The binder covers a stretch of β-sheet, with its adjoining loops and the edge of a helix, on an exosome protein from an unclassified Cenarchaeum. This surface mixes arginines with tyrosine, isoleucine and methionine side chains, and the binder, a 67-residue miniprotein, lays its first and third helices against it.

Target: MTDTPVIRLDIIIHATEDADKIFESIYQTLGINPEIFDTTQTRGHYRNPIIMATATLRKTDATRFISIFSDKLGIYQRDEITQTISTRISNSSLYLRLDRQEIIRNGSVILQDSGTIRIKIHVPIHNRRAEDVFADILCLY

Starting binder: DWILELIEQLLEDTDSRRLRRRLRRIRRRYRALKRAGPGAMTYQFQFDIEDAVFAIIRQVERDLEAQ

A model of the two together, with the target as the first chain:
Amino acid sequence: MTDTPVIRLDIIIHATEDADKIFESIYQTLGINPEIFDTTQTRGHYRNPIIMATATLRKTDATRFISIFSDKLGIYQRDEITQTISTRISNSSLYLRLDRQEIIRNGSVILQDSGTIRIKIHVPIHNRRAEDVFADILCLY
Amino acid sequence: DWILELIEQLLEDTDSRRLRRRLRRIRRRYRALKRAGPGAMTYQFQFDIEDAVFAIIRQVERDLEAQ
Repeated sequence: MTDTPVIRLDIIIHATEDADKIFESIYQTLGINPEIFDTTQTRGHYRNPIIMATATLRKTDATRFISIFSDKLGIYQRDEITQTISTRISNSSLYLRLDRQEIIRNGSVILQDSGTIRIKIHVPIHNRRAEDVFADILCLY
Repeated sequence: DWILELIEQLLEDTDSRRLRRRLRRIRRRYRALKRAGPGAMTYQFQFDIEDAVFAIIRQVERDLEAQ
């Protein structure tokens, strides 16, 4: 591993949901301070208003997130990432989605393909298999 | 399918010819990938389509603030 990854985490929140509770659960589970999220929301007459909150983690913030996230991955989630890792990688980035309700309810990191917590981990990759790089980053083995 | 519903709402609410064209292009691409079957909608493509829609939302917000 030659460079620190850059991590983008997005939360998609529907207007009927308690955004403060969601941000607190993310803070308690993944250690990301709510204040670093940039938010965008629909306005006007939208039938289903939504909020998108985005955090970009670099340097020590990225390293801390990876440590917390990797520690929270249980054996089943590690196995699922390992078995599907090639389908989650594109252009030197690994893409993951999490079940937000599991974070809110249990503080648990559970993969969910339709999940509204989106994670993109990017690192420049040279002369290595991307799968091996991301497995090392997440300590999957 | 929340992203399609969001695109349709934005098309109803947006008067800009340029933004409506972008929305229709995104909708066309999304539908084409869904019709192509399992595997065509990669995690990256889903991520990118959602980003493109939210970029339009940010532009609408900026336009409203400028008036």

Every gain, loss or tie described here is a computed estimate rather than a measurement, as is every structure. Each variant is compared with its parent, the best design so far.

Problem 1. On binder helix 3, Tyr43 and Phe47 both touch target Tyr95, while Phe54 covers target Ile50 and Met52. What does Y43Q+F47Q+F54S do?

Solution. It is predicted to destabilize the complex greatly, and the binder cannot be placed reliably. Replacing three rings with polar groups probably costs too much packing, though their shares cannot be separated.

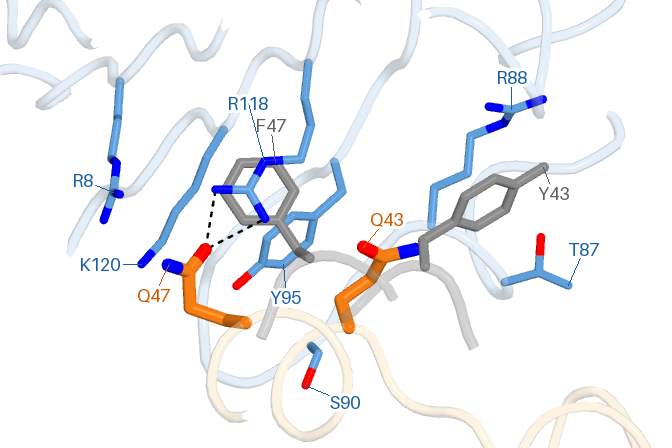
F47Q and Y43Q near target Tyr95 and Arg118, with old side chains gray, new ones orange and target residues blue. Here and below, any dashes link polar atoms that lie close in one sampled model; only those that persist from model to model count as bonds in the text.

Problem 2. Binder Tyr43 hydrogen-bonds to target Asp113, Gln46 touches target Arg97, and Glu50 forms salt bridges with target Arg97 and Arg118. How does Y43Q+Q46Y+E50D fare?

Solution. This variant is far less likely to bind, by the model. All those interactions survive with the new side chains, so the contacts do not explain the drop.

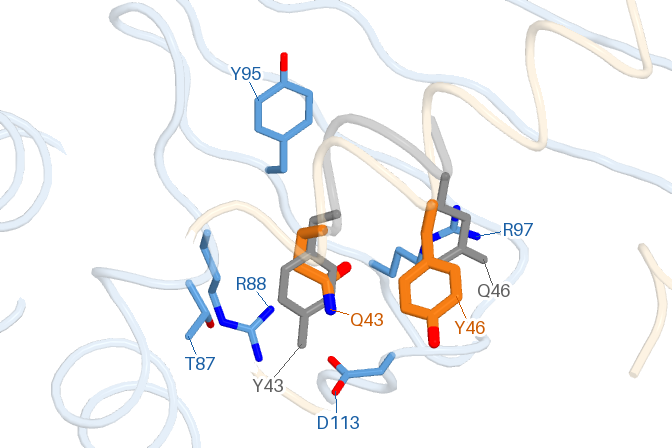
Y43Q and Q46Y beside target Tyr95, Arg97 and Asp113.

Problem 3. Binder Phe47 lies against target Tyr95, Arg118, Ile119 and Lys120. What follows from F47R alone?

Solution. The change is expected to hurt badly, and no dependable binding arrangement emerges. It likely trades ring packing for a positive charge that the neighboring arginine and lysine repel.

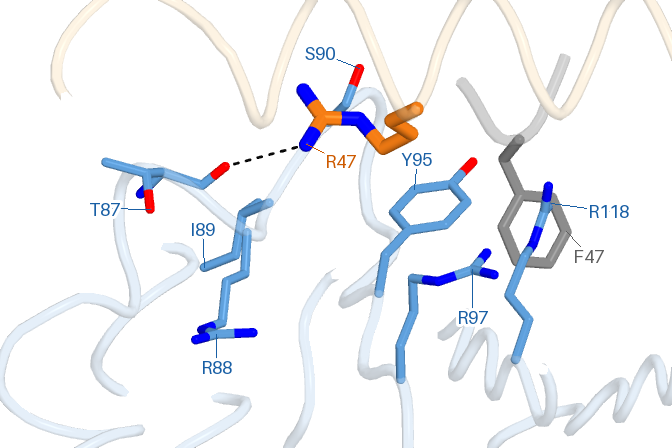
F47R near target Tyr95, Arg97 and Arg118.

Problem 4. Binder Gln44 hydrogen-bonds to target Ser90, Phe47 meets target Tyr95, and Ile57 touches target Thr40 and Thr42. What about Q44L+F47E+I57H?

Solution. Strong destabilization is predicted, again without a reliable placement. Glutamate may be a poor substitute for the ring despite the positive surroundings, but the other changes could contribute.

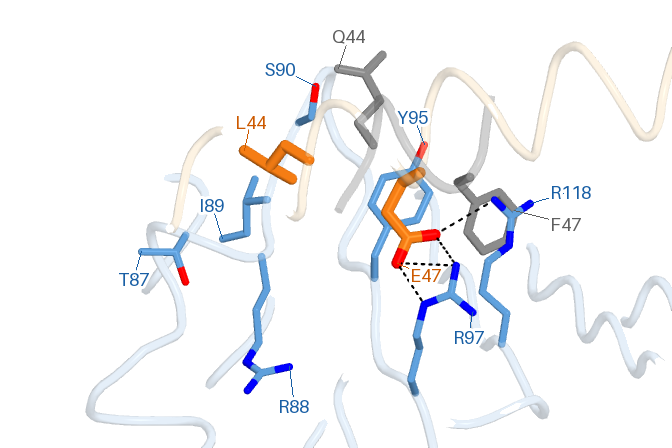
F47E and Q44L near target Ser90, Tyr95 and Arg118.

Problem 5. Binder Gln44 bonds to target Ser90, Gln46 rests on target Arg97, and Phe54 spans target Ile50 and Met52. How does Q44V+Q46W+F54V compare?

Solution. By the model, binding is much less likely. Val44 cannot make the hydrogen bond, Trp46 only grazes the arginine, and Val54 reaches just the methionine. These losses plausibly add up.

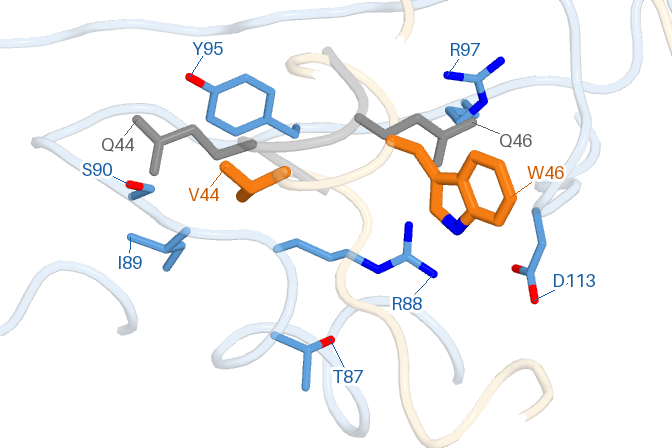
Q44V and Q46W beside target Ser90, Tyr95 and Arg97.

Problem 6. Binder Phe45, on helix 3, has no lasting contact with the target. Does F45T matter?

Solution. It is predicted to stabilize the complex, and this variant becomes the parent. Thr45 makes no steady contact either, but binder Gln44 gains a hydrogen bond to target Asn91, Phe54 shifts from target Ile50 to Ile12, and Ile57 reaches target Met52. The effect may be indirect, through how the helix sits.

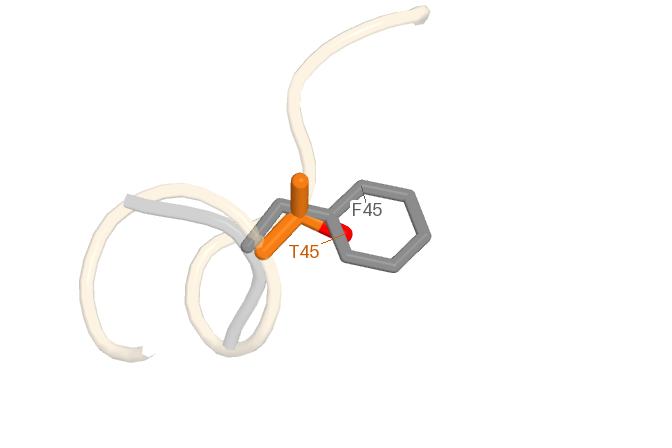
F45T, with no target residue close enough to draw.

Problem 7. Binder Phe47 now sits among target Arg8, Tyr95, Arg118 and Lys120. What does F47Y do?

Solution. Little difference is expected, so the parent stays. Tyr47 keeps the packing and adds hydrogen bonds to target Arg8 and Asp10, which may only repay the cost of taking its hydroxyl out of water.

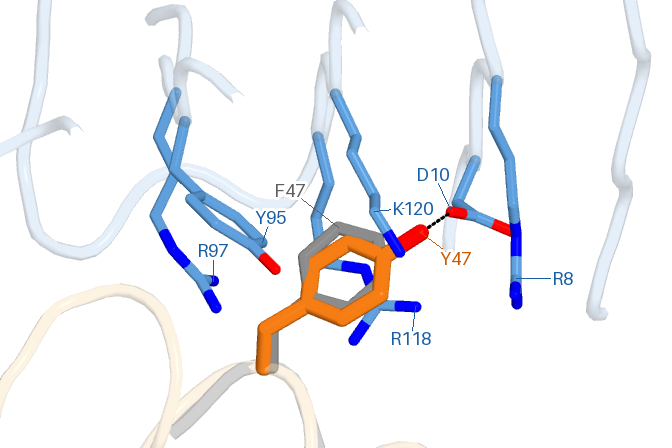
F47Y among target Arg8, Asp10, Tyr95 and Arg118.

Problem 8. Binder Asp51 forms salt bridges with target Arg8 and Arg118 but lies near the target's like-charged Asp10. How does D51Q fare?

Solution. It is expected to hurt greatly. Gln51 hydrogen-bonds to target Arg8 and Asp10, but the salt bridges vanish, as does the bond from binder Phe47's backbone to target Arg118. Attraction to the arginines apparently outweighs the nearby repulsion.

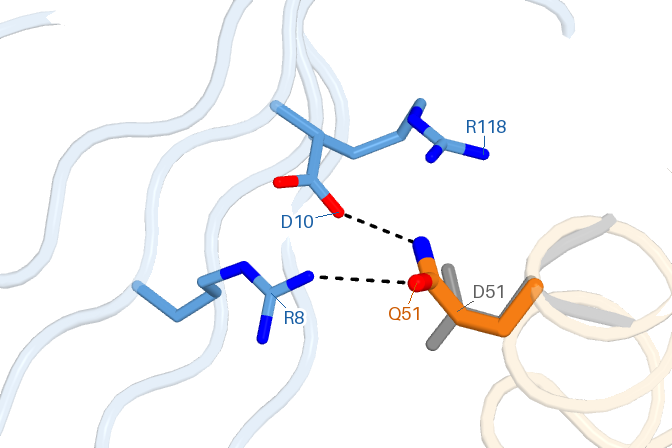
D51Q beside target Arg8, Asp10 and Arg118.

Problem 9. On helix 1, binder Gln9 touches target Tyr46 and hydrogen-bonds to the backbone of target Arg47 and Asn48. What is the effect of Q9M?

Solution. The variant is about as likely to bind, by the model, and is not kept. Met9 lies against target Thr42 and Tyr46, so nonpolar contact may offset the lost bonds.

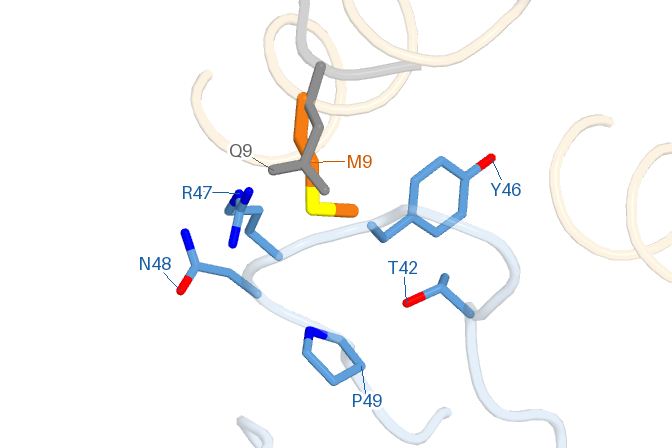
Q9M near target Thr42, Tyr46, Arg47 and Asn48.

Problem 10. Binder Tyr43 hydrogen-bonds to target Arg88 and Asp113, and Gln44 to target Ser90 and Asn91, while Glu61 pairs with target Arg43. What does Y43H+Q44E+E61N do?

Solution. Together the changes are expected to help, and all carry forward. His43 touches target Arg88 and Tyr95, Glu44 keeps the bond to target Asn91, and Asn61 bonds to the backbone of target Gln41. With several polar interactions lost, the contacts offer no clear reason for the gain.

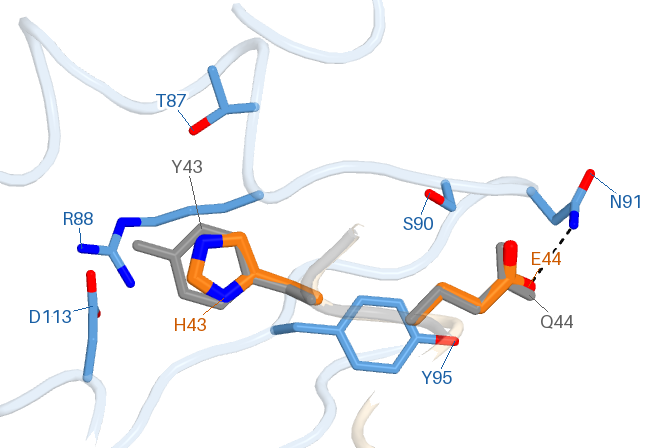
Y43H and Q44E near target Arg88, Asn91 and Tyr95.

Problem 11. Binder His43 rests on target Arg88 and Tyr95. What happens with the reversal H43Y?

Solution. Predicted stability is essentially unchanged, and histidine stays. Tyr43 regains its hydrogen bonds to target Arg88 and Asp113 without benefit, suggesting that the previous gain came from binder position 44, 61 or both.

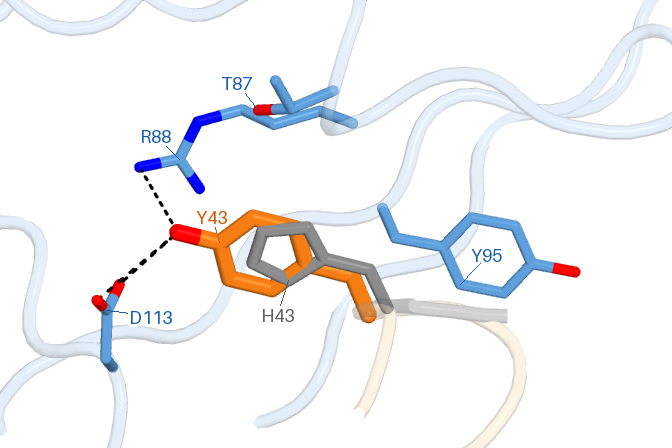
H43Y beside target Thr87, Arg88, Tyr95 and Asp113.

Problem 12. Binder Glu5 brushes target Asn48, Phe47 contacts target Tyr95, Arg97, Arg118 and Ile119, and Asp51 pairs with target Arg8 and Arg118. How does E5L+F47L+D51Y compare?

Solution. It is predicted to destabilize the complex severely. Leu5 has no steady partner, Leu47 retains only target Tyr95, and Tyr51 exchanges the salt bridges for contacts with target Asp10 and Met52. Earlier single changes make the lost ring and lost Asp51 charge the likeliest causes.

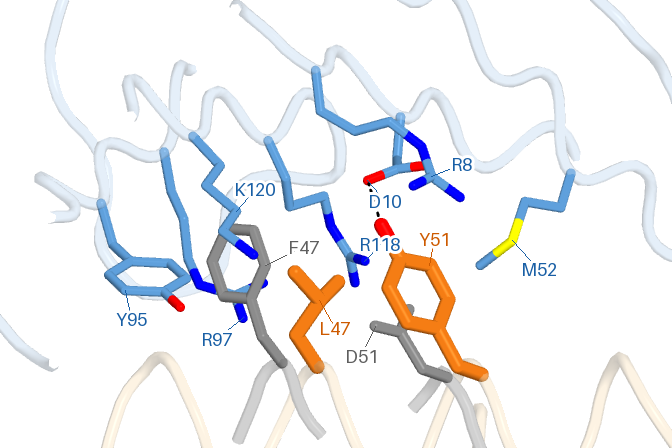
F47L and D51Y near target Asp10, Met52, Tyr95 and Arg118.

Problem 13. Binder Glu44 bonds to target Asn91, Ile57 touches target Thr40 and Thr42, and Asn61 bonds to the backbone of target Gln41. What about E44Q+I57A+N61E?

Solution. This variant is more likely to bind, by the model, and becomes the parent. Both hydrogen bonds persist, and Ala57 touches target Met52. Helix 1 loses contacts with target Tyr46, while its Glu5 reaches target His14 and its Leu6 meets target Met52. The smaller alanine may let the helices settle differently, though no variant isolates it.

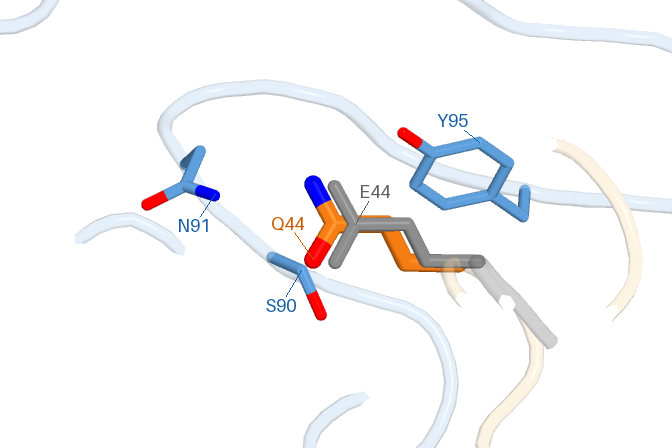
E44Q beside target Ser90, Asn91 and Tyr95.

Problem 14. Binder Trp2 touches target Ile12, Asp13 hydrogen-bonds to the backbone of target Arg43 and Gly44, and His43 meets target Arg88 and Tyr95. What does W2F+D13W+H43W do?

Solution. The combination is expected to hurt considerably. Phe2 and Trp43 keep the old partners, but Trp13 lies against target His45 and Tyr46 without the backbone bonds, and binder Glu12 loses its salt bridge to target Arg47. A poorer polar fit along this loop may be responsible.

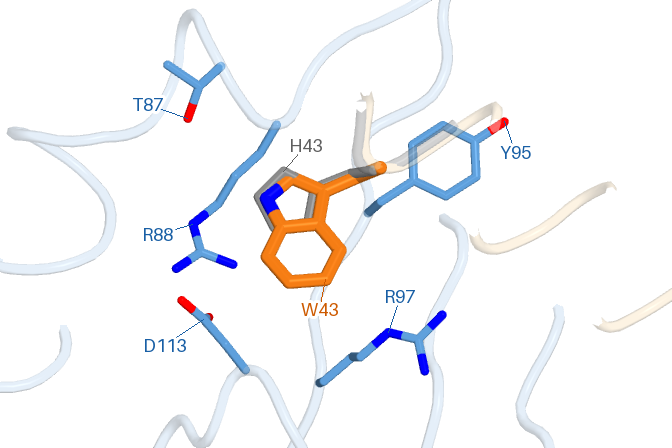
H43W near target Arg88, Tyr95, Arg97 and Asp113.

Problem 15. Binder Trp2 rests on target Ile12, Glu50 bridges target Arg97 and Arg118, and Glu61 bonds to the backbone of target Gln41. How does W2L+E50Y+E61T fare?

Solution. A large loss of stability is predicted. Leu2 and Tyr50 both touch target Ile12, but Thr61 lacks the backbone bond. The salt bridges from position 50 disappear, along with binder Asp51's to target Arg118, making lost charge pairing a likely cause.

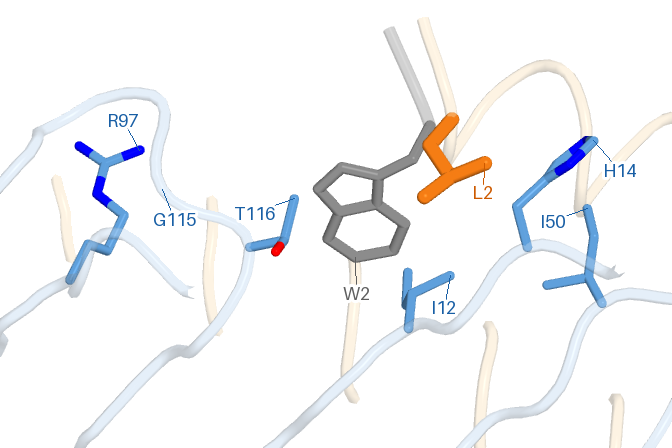
W2L near target Ile12, His14 and Ile50.

Problem 16. Binder Glu5 hydrogen-bonds to target His14, Leu6 covers target Ile50 and Met52, and Arg58 touches target Thr40. What follows from E5L+L6F+R58Q?

Solution. By the model, it is less likely to bind. Phe6 adds contact with target Thr42 and Gln58 moves to target Met52, but Leu5 cannot bond to the histidine and binder Glu61 loses its bond to target Gln41. The new packing apparently fails to compensate.

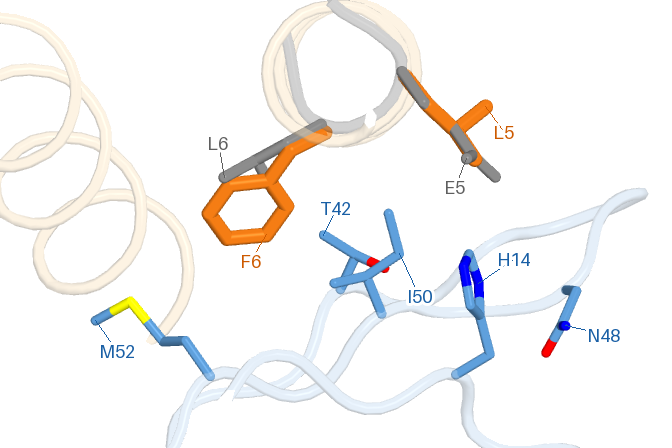
L6F and E5L near target His14, Thr42, Ile50 and Met52.

The best design overall is variant 13. It differs from the start by Y43H+F45T+I57A and is far more likely to bind, by the model, with a confidently predicted interface.

Final binder: DWILELIEQLLEDTDSRRLRRRLRRIRRRYRALKRAGPGAMTHQTQFDIEDAVFAIARQVERDLEAQ

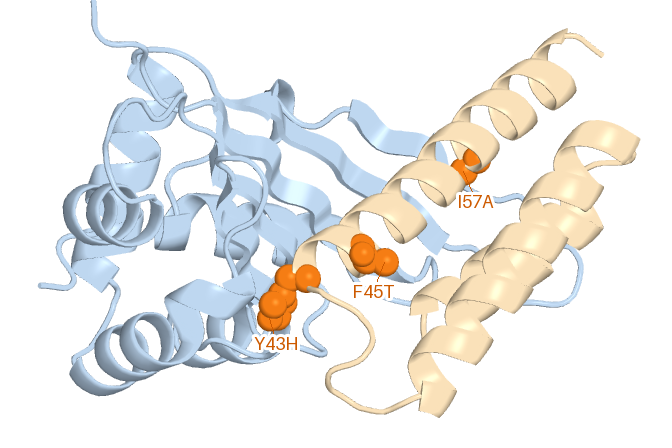
The final complex, with the target pale blue, the binder pale orange and side chains that differ from the start as orange spheres.

The predictions favor a binder whose third helix sets an aromatic ring, Phe or Tyr, at position 47 against target Tyr95 and Arg118, with Asp51 and probably Glu50 pairing with the target's arginines. His and Tyr serve equally at binder position 43, and Thr is preferred to Phe at 45. Evidence from combined changes also supports Phe54 and a small residue at 57 over target Met52, with Glu5 and Asp13 supplying hydrogen bonds from helix 1. The predictions argue against charged or nonaromatic residues at 47, removing the acids at 50 and 51, and trading helix 1's hydrogen bonds for hydrophobic bulk.